A tyrosine sits at the heart of the site considered here, on a DNA methyltransferase from the Terrabacteria group. Around it lie a helix bearing a pair of arginines and a loop containing asparagine, histidine and proline. The binder is a helical minibinder of 63 residues. All structures and changes in binding described here are computed predictions rather than experimental observations.

Target sequence: MLLDLLAGLWGAIPSAGVWQNAGMTSSKHISSADSTGSVAHQILQIVAQVPSGRVATYGQIAELAGRPRSARLVGRVLAHAQEYGDYPCHRIVNHAGRLVPGWEEQAELLISEGVTLTDYADGPHVDLRRFQWEH

Starting binder sequence: EDEYSKLMGDDDRAMVLHRAHSLAAAKGRKDYLEMSDKELLDFWKEHEPEFFNKVMKEIKEAQ

Predicted complex (target, then binder):
């Protein structure tokens, strides 16, 4: 229940575009965003290229960003992407096609884009052979 | 490196950090952008221990 609520809130957070700073409070961590802003923008620009109806892996995004050992950084950037704009973070999955644990809106968004999900014991997965972005 | 990096590959680590970072932000943690990977995962474990342990077990069993 709490996890579902948090996942919903996360997915419902408006883009950082016009009103960027619901987060006037986000100014207190601007130094962290500033120091990684160029890297974060590089990652998010690649994420923005993932088409509706396709997915990419964290490692794929990291490799395309010229940082093949930094998949974990992609995960961190996606978690606060709304501070930079409206990005299709829901299209990013792990190497097995697994969705983010506890983010139920992610599944709904992918289904609405025509992506088929398979329910495994450890959660919904995307068949990467069918849906992985070929860039 | 932290203890979690020994338990999973980089892609799984990115997935769980994606969750942990979002949780820290949603819980109003003011320093969430400055938290280390270990601090974020420890935070998730502290606040949602049963879910955290379930996900860690699932990742280990999928390897």
């Amino acid at each position: 229940m709490l996890l579902d609520l948090l996942a919903g809130l996360w997915g419902a957070i408006p883009s950082a575009g016009v009103w960027q700073n619901a987060g006037m409070t986000s100014s207190k961590h601007i130094s962290s965003a500033d120091s990684t802003g160029s890297v974060a923008h590089q990652i998010l620009q690649i994420v923005a290229q993932v088409p509706s109806g396709r997915v990419a892996t964290y490692g794929q995004i990291a490799e395309l960003a010229g940082r093949p050992r930094s998949a974990r950084l992609v995960g961190r950037v996606l978690a606060h992407a709304q501070e930079y704009g409206d990005y299709p973070c829901h299209r990013i999955v792990n190497h097995a096609g697994r969705l983010v644990p506890g983010w139920e809106e992610q599944a709904e968004l992918l289904i609405s884009e025509g992506v088929t999900l398979t329910d495994y014991a450890d959660g919904p997965h995307v068949d990467l052979r069918r849906f992985q972005w070929e860039h | 490196e932290d203890e979690y990096s020994k338990l999973m590959g980089d892609d799984d680590r990115a997935m769980v950090l994606h969750r942990a970072h979002s949780l820290a932000a949603a819980k109003g943690r003011k320093d969430y952008l400055e938290m280390s990977d270990k601090e974020l995962l420890d935070f998730w474990k502290e606040h949602e221990p049963e879910f955290f342990n379930k996900v860690m077990k699932e990742i280990k069993e999928a390897q």

The binder lays its second helix across that tyrosine, target Y58. Its third helix pairs D37 with target R72 and R76, and its fourth reaches target R98, P101 and D122. Each mutant is compared with the reference, the best design so far, which is initially the starting binder.

## Mutant 1: A25->K

Binder A25, in helix 2, has no steady contact with the target. Carrying A25->K, the binder is predicted to bind like the reference. The lysine only grazes target Q82, while binder H18 and S22 lose their packing on target Y58 and W10, respectively. Position 25 seems too peripheral for a longer side chain to help.

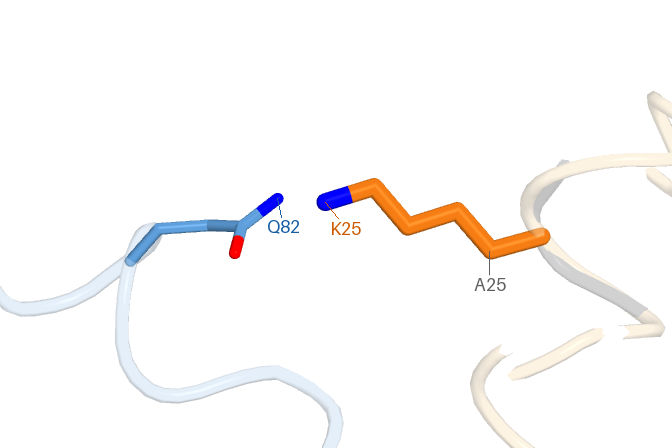
A25->K near target Q82, with the old binder overlaid on the new pose, the old side chain gray, the new one orange and target residues blue. Here and below, any dashes link polar atoms that lie close in one sampled model; the text goes by what most predictions agree on, which may be fewer bonds.

## Mutant 2: D11->I

Binder D11, in helix 2, rests against target Y58, N94 and H95 and hydrogen bonds to the backbone of G59 and H95. Against the reference, D11->I likely loses on predicted binding, and by a wide margin. The mutant cannot be placed with confidence, so its contacts are unknown. A plausible cause is that isoleucine's side chain cannot accept hydrogen bonds as a carboxylate does.

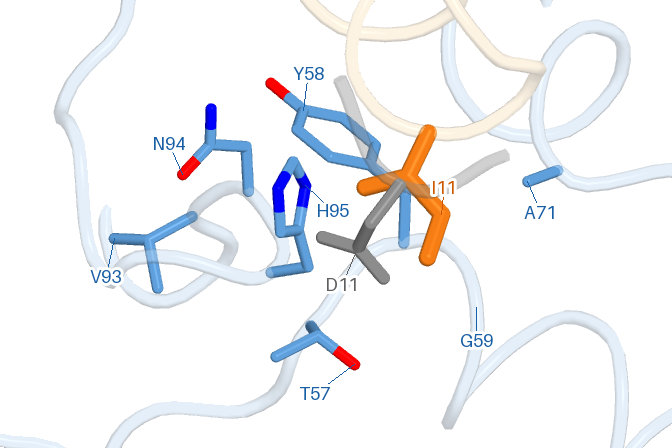
D11->I with target Y58, G59, N94 and H95.

## Mutant 3: L40->F

Binder L40, in helix 3, just brushes target R76. If you make L40->F, predicted binding falls sharply. Phenylalanine touches R76 no more closely, but the pose shifts. Binder Y32 gains target H80, while binder L17 leaves target R72 and R76 and binder H18 stops packing on target Y58. The bulkier ring may act indirectly, by unsettling helix 2.

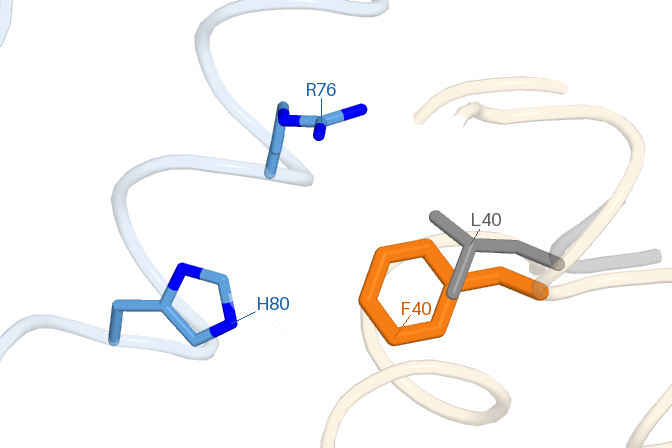
L40->F with target R76 and H80.

## Mutant 4: A14->I

Binder A14, in helix 2, fits against target Y58 and A71. Were the binder to take on A14->I, the expected result would be a large loss of binding. Isoleucine keeps the same partners, and binder H21 gains a hydrogen bond to target H80. However, binder L17 loses target R72 and R76, and binder H18 no longer packs on target Y58. The branched side chain probably props the helix away from a surface that alanine lets it approach.

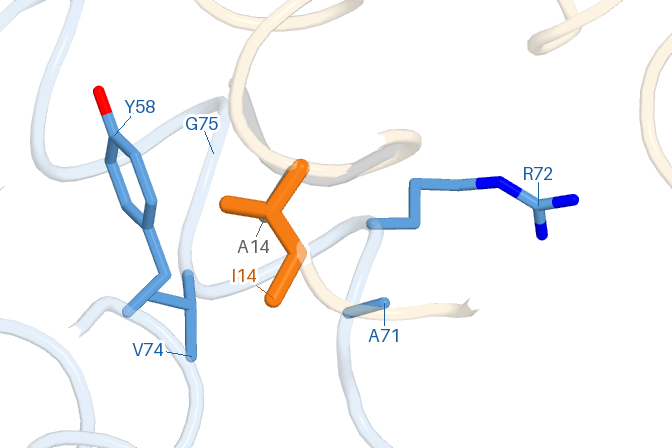
A14->I with target Y58, A71 and R72.

## Mutant 5: M15->Q

Binder M15, in helix 2, lies among target Y58, N94, R98 and P101. Bearing M15->Q, the binder is predicted to bind less strongly. Glutamine contacts target Y58, N94, V100 and P101 and hydrogen bonds to R98 and to the backbone of R98 and L99. The pose shifts, and binder S22 leaves target W10. The new hydrogen bonds apparently do not repay the cost of stripping water from an amide and giving up methionine's nonpolar fit.

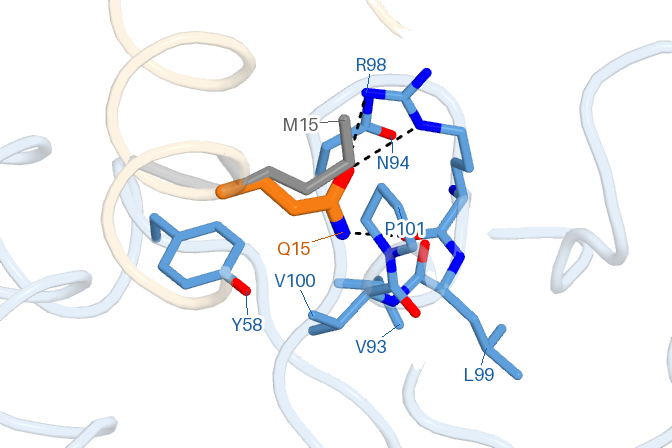
M15->Q with target Y58, N94, R98, L99 and P101.

## Mutant 6: E58->K

Binder E58, in helix 4, forms a salt bridge with target R98 and leans on target D122. Carrying E58->K, the binder is predicted to bind far worse than the reference. Lysine still touches D122, but the bridge disappears, the pose moves and binder S22 loses target W10. Although an aspartate is nearby, the arginine seems to decide which charge suits this position.

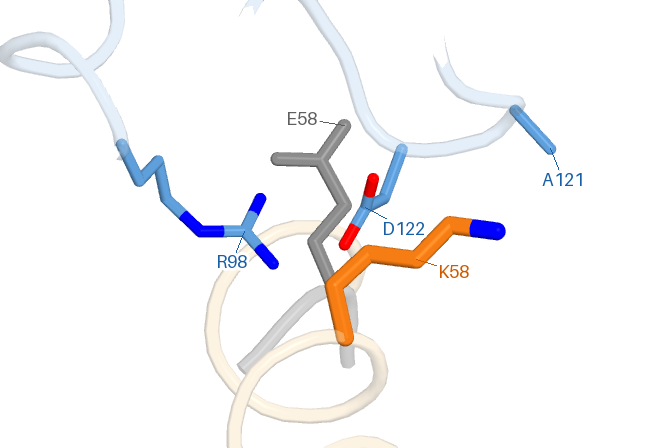
E58->K with target R98 and D122.

## Mutant 7: K30->R

Binder K30 sits in the loop after helix 2 and has no lasting target contact. Against the reference, K30->R likely ties on predicted binding. Arginine keeps the charge and likewise finds no partner. Binder S22 again loses target W10, which suggests that this contact contributes little.

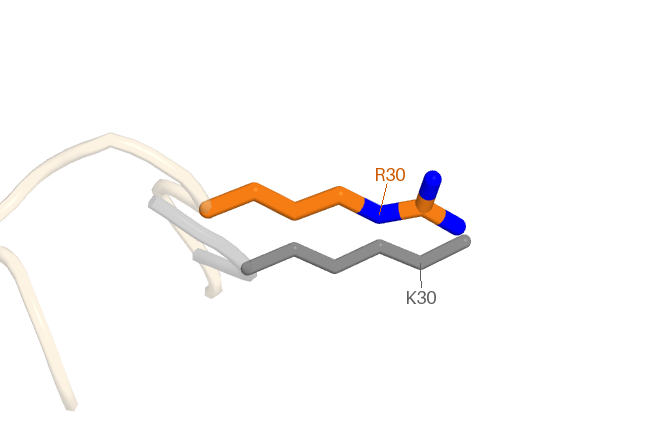
K30->R, with no target residue close enough to draw.

## Mutant 8: H18->Q

Binder H18, in helix 2, hydrogen bonds to target Y58 and packs against W10, Y58, G75, L78, A79 and V100. If you make H18->Q, predicted binding goes up. Glutamine preserves the hydrogen bond and the contacts with target G75, L78, A79 and V100, but gives up packing on W10 and Y58. The gain therefore does not come from additional partners. A flexible amide may reach the tyrosine with less crowding than a rigid ring. This mutant becomes the reference.

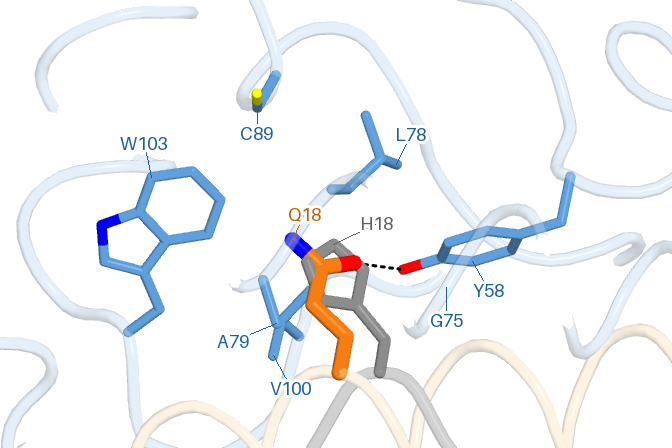
H18->Q with target Y58, G75, L78, A79 and V100.

## Mutant 9: R19->Y

Binder R19, in helix 2, skims target V100, P101 and G102. Were the binder to take on R19->Y, the predicted result would be essentially no change in binding. Tyrosine skims the same residues. Binder E58 gains packing on target R98, and binder Q18 loses it on target V100. Neither side chain at position 19 appears close enough to matter much.

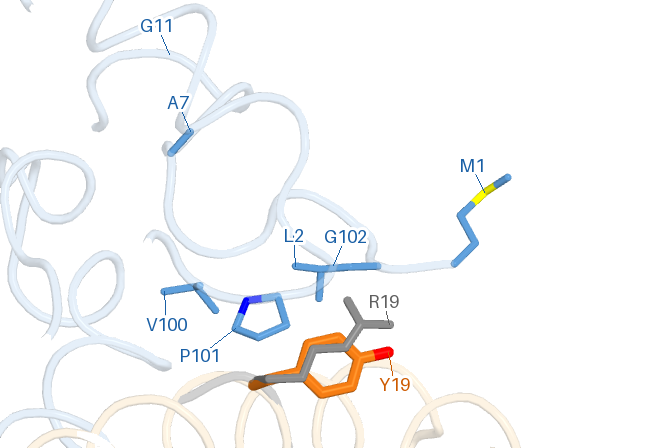
R19->Y with target V100, P101 and G102.

## Mutant 10: H21->N

In the reference, binder H21 of helix 2 rests on target A79 and H80. Bearing H21->N, the binder is expected to bind with about the same strength. Asparagine keeps A79 and exchanges packing on H80 for a hydrogen bond, while binder Y32 settles against target H80. An exposed hydrogen bond competes with water, which may be why the exchange yields so little.

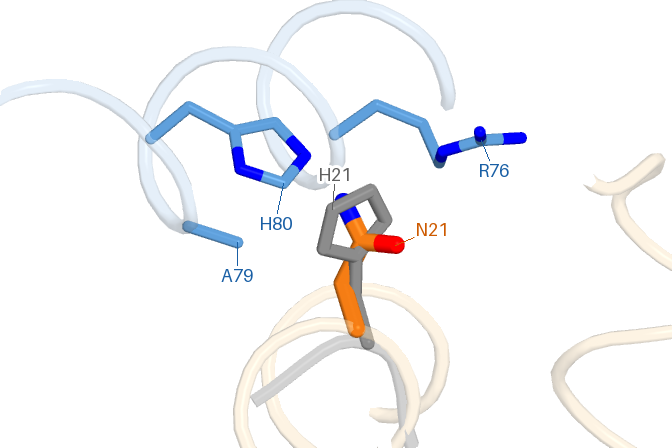
H21->N with target R76, A79 and H80.

## Mutant 11: D11->I with Q18

In the Q18 reference, binder D11 still touches target Y58, N94 and H95 and bonds to the backbone of G59 and H95. Carrying D11->I, this binder is predicted to bind far worse than the reference. This time a pose is available: isoleucine packs against target Y58, A71, N94 and H95, but the backbone hydrogen bonds are gone. That supports the inference that this site needs a hydrogen bond acceptor and that nonpolar contact is no substitute.

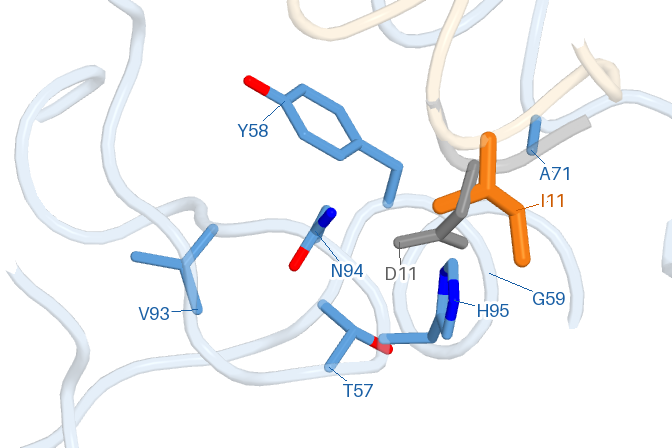
D11->I with target Y58, G59, A71, N94 and H95.

## Mutant 12: A25->R

Binder A25 still has no steady partner on the target. Against the reference, A25->R likely ties on predicted binding. Arginine reaches target A79 and Q82 only lightly. Like lysine, it probably remains mostly in solvent.

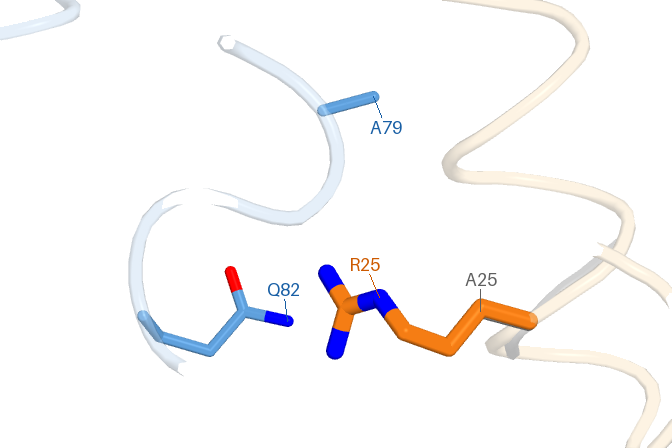
A25->R with target A79 and Q82.

## Mutant 13: M15->T

Binder M15 spans target Y58, N94, R98 and P101. If you make M15->T, predicted binding drops steeply. Threonine touches target Y58, V100 and P101 but no longer reaches N94 or R98. Taken with the glutamine mutant, this suggests that both length and nonpolar character count: glutamine retains the reach, whereas threonine is short as well as polar.

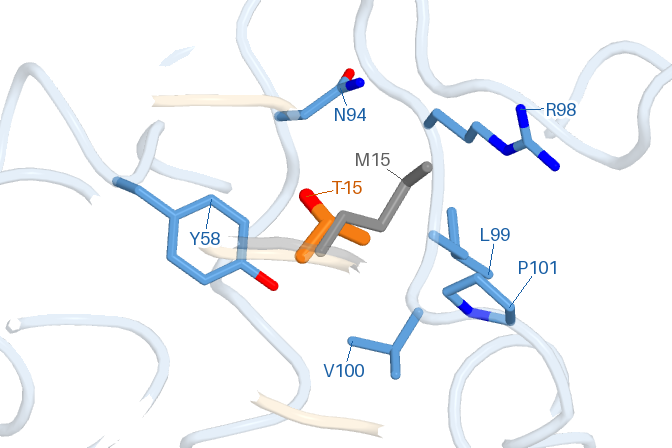
M15->T with target Y58, N94, R98, V100 and P101.

## Mutant 14: L33->E

Binder L33, in the loop between helices 2 and 3, lies against target H80. Were the binder to take on L33->E, the model predicts essentially no change in binding. Glutamate gives up that packing and sits near the like charge of target E83. The contacts do not explain the tolerance, though water may screen the repulsion at this edge.

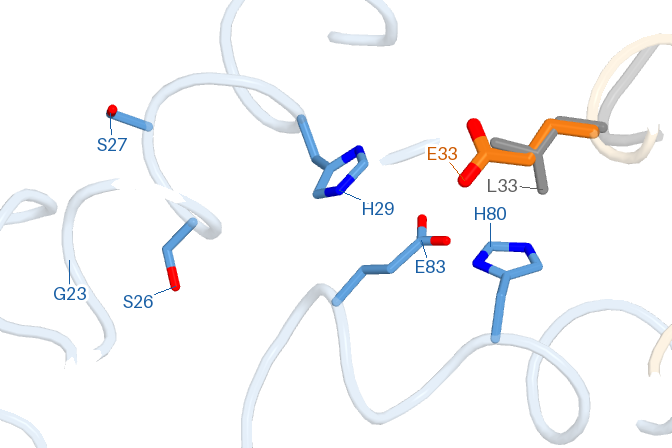
L33->E with target H80 and E83.

## Mutant 15: F51->H

Binder F51, in helix 4, covers target P101 and G102. Bearing F51->H, the binder is predicted to bind about as strongly as before. Histidine keeps P101 and loses G102. A flat ring against the proline may be enough, even when that ring is smaller and more polar.

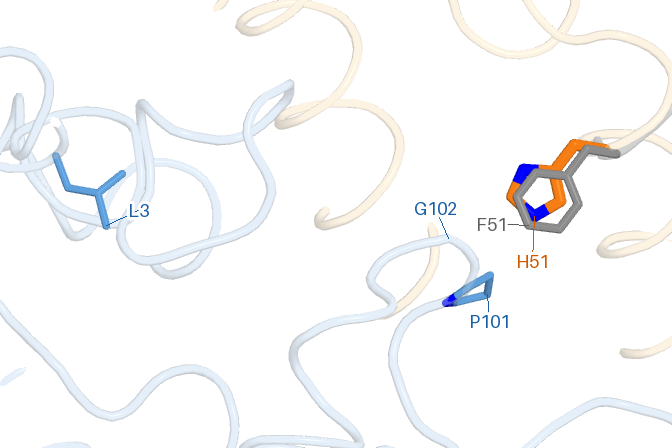
F51->H with target P101 and G102.

## Mutant 16: A25->L

Binder A25 stands clear of steady target contact in the reference. Carrying A25->L, the binder is expected to bind like the reference. The pose shifts, yet leucine only brushes target A79, H80 and Q82. Charged and nonpolar replacements fare alike here, presumably because there is no pocket within reach.

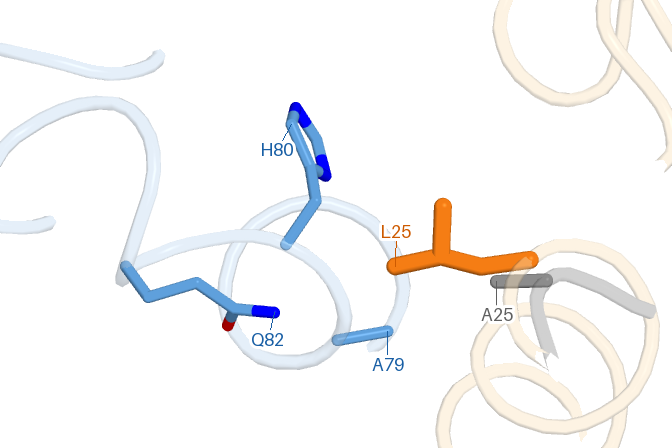
A25->L with target A79, H80 and Q82.

## Mutant 17: D31->N

Binder D31, in the loop after helix 2, makes no persistent target contact. Against the reference, D31->N likely ties on predicted binding. Asparagine also stays clear of the target, so the lost charge probably has little part in recognition.

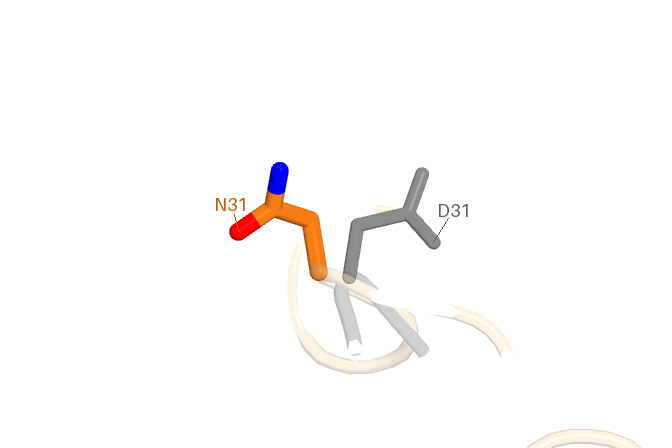
D31->N, with no target residue near enough to show.

## Mutant 18: L33->T

Binder L33 leans from its loop onto target H80. If you make L33->T, predicted binding stays about where it is. Threonine maintains the contact despite its smaller size. Since glutamate loses that contact and fares similarly, the side chain here seems to contribute little.

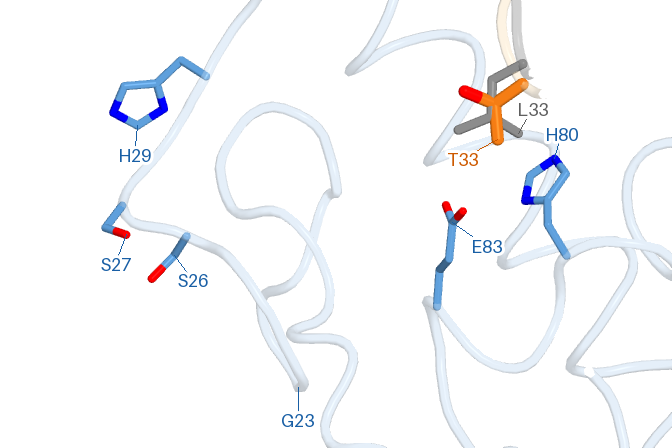
L33->T with target H80 and E83.

## Mutant 19: H21->M

Binder H21 packs against target A79 and H80. Were the binder to take on H21->M, the predicted result would be an improvement in binding. Methionine contacts target R76 and A79. Binder Y32 gains packing on target H80, and the backbone of binder L33 gains a hydrogen bond to target R76. The Y32 contact also arose with asparagine at position 21, so it is unlikely to explain the gain alone. More plausibly, flexible, nonpolar methionine suits the alanine and the hydrocarbon stem of the arginine, and lets the binder loop settle closer. This mutant becomes the reference.

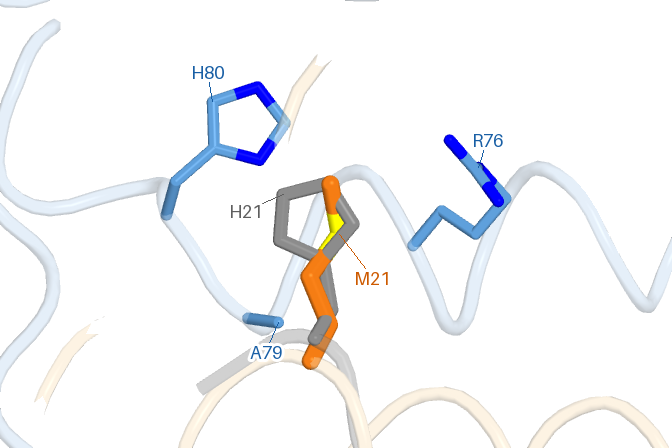
H21->M with target R76, A79 and H80.

## What the target asks of a binder

The best design carries forward H18->Q and H21->M and is predicted to bind better than the starting binder, with a confidently modelled interface.

Final binder sequence: EDEYSKLMGDDDRAMVLQRAMSLAAAKGRKDYLEMSDKELLDFWKEHEPEFFNKVMKEIKEAQ

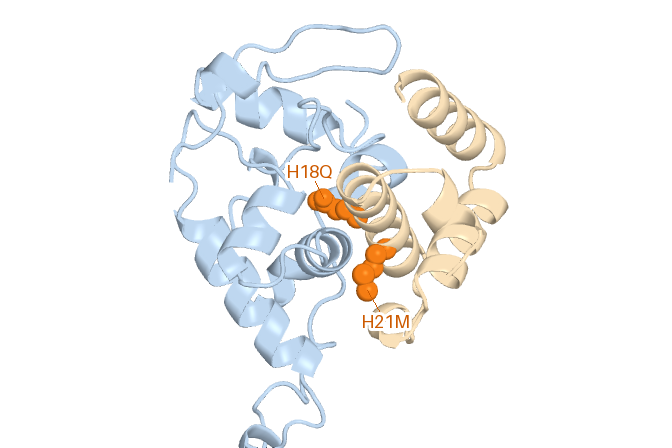
The whole final complex, with the target pale blue, the binder pale orange and the side chains that differ from the start as orange spheres.

The predictions favor a closely fitted helix 2. On the binder, they call for aspartate at 11 to bond to the target backbone at G59 and H95, a small residue at 14 against target Y58 and A71, and a long nonpolar methionine at 15. Glutamine is preferred to histidine at 18, where it hydrogen bonds to target Y58, and methionine to the polar residues tried at 21, beside target R76 and A79.

Outside that helix, the predictions favor an acidic residue at binder 58 facing target R98. Binder D37 also forms salt bridges with target R72 and R76, although no mutant tests its contribution. Binder positions 19, 25, 30, 31, 33 and 51 tolerate the edits tried without predicted gain.

The changes to avoid, on these predictions, are a nonpolar residue at 11, extra bulk at 14 or 40, a short or polar residue at 15, and a positive charge at 58.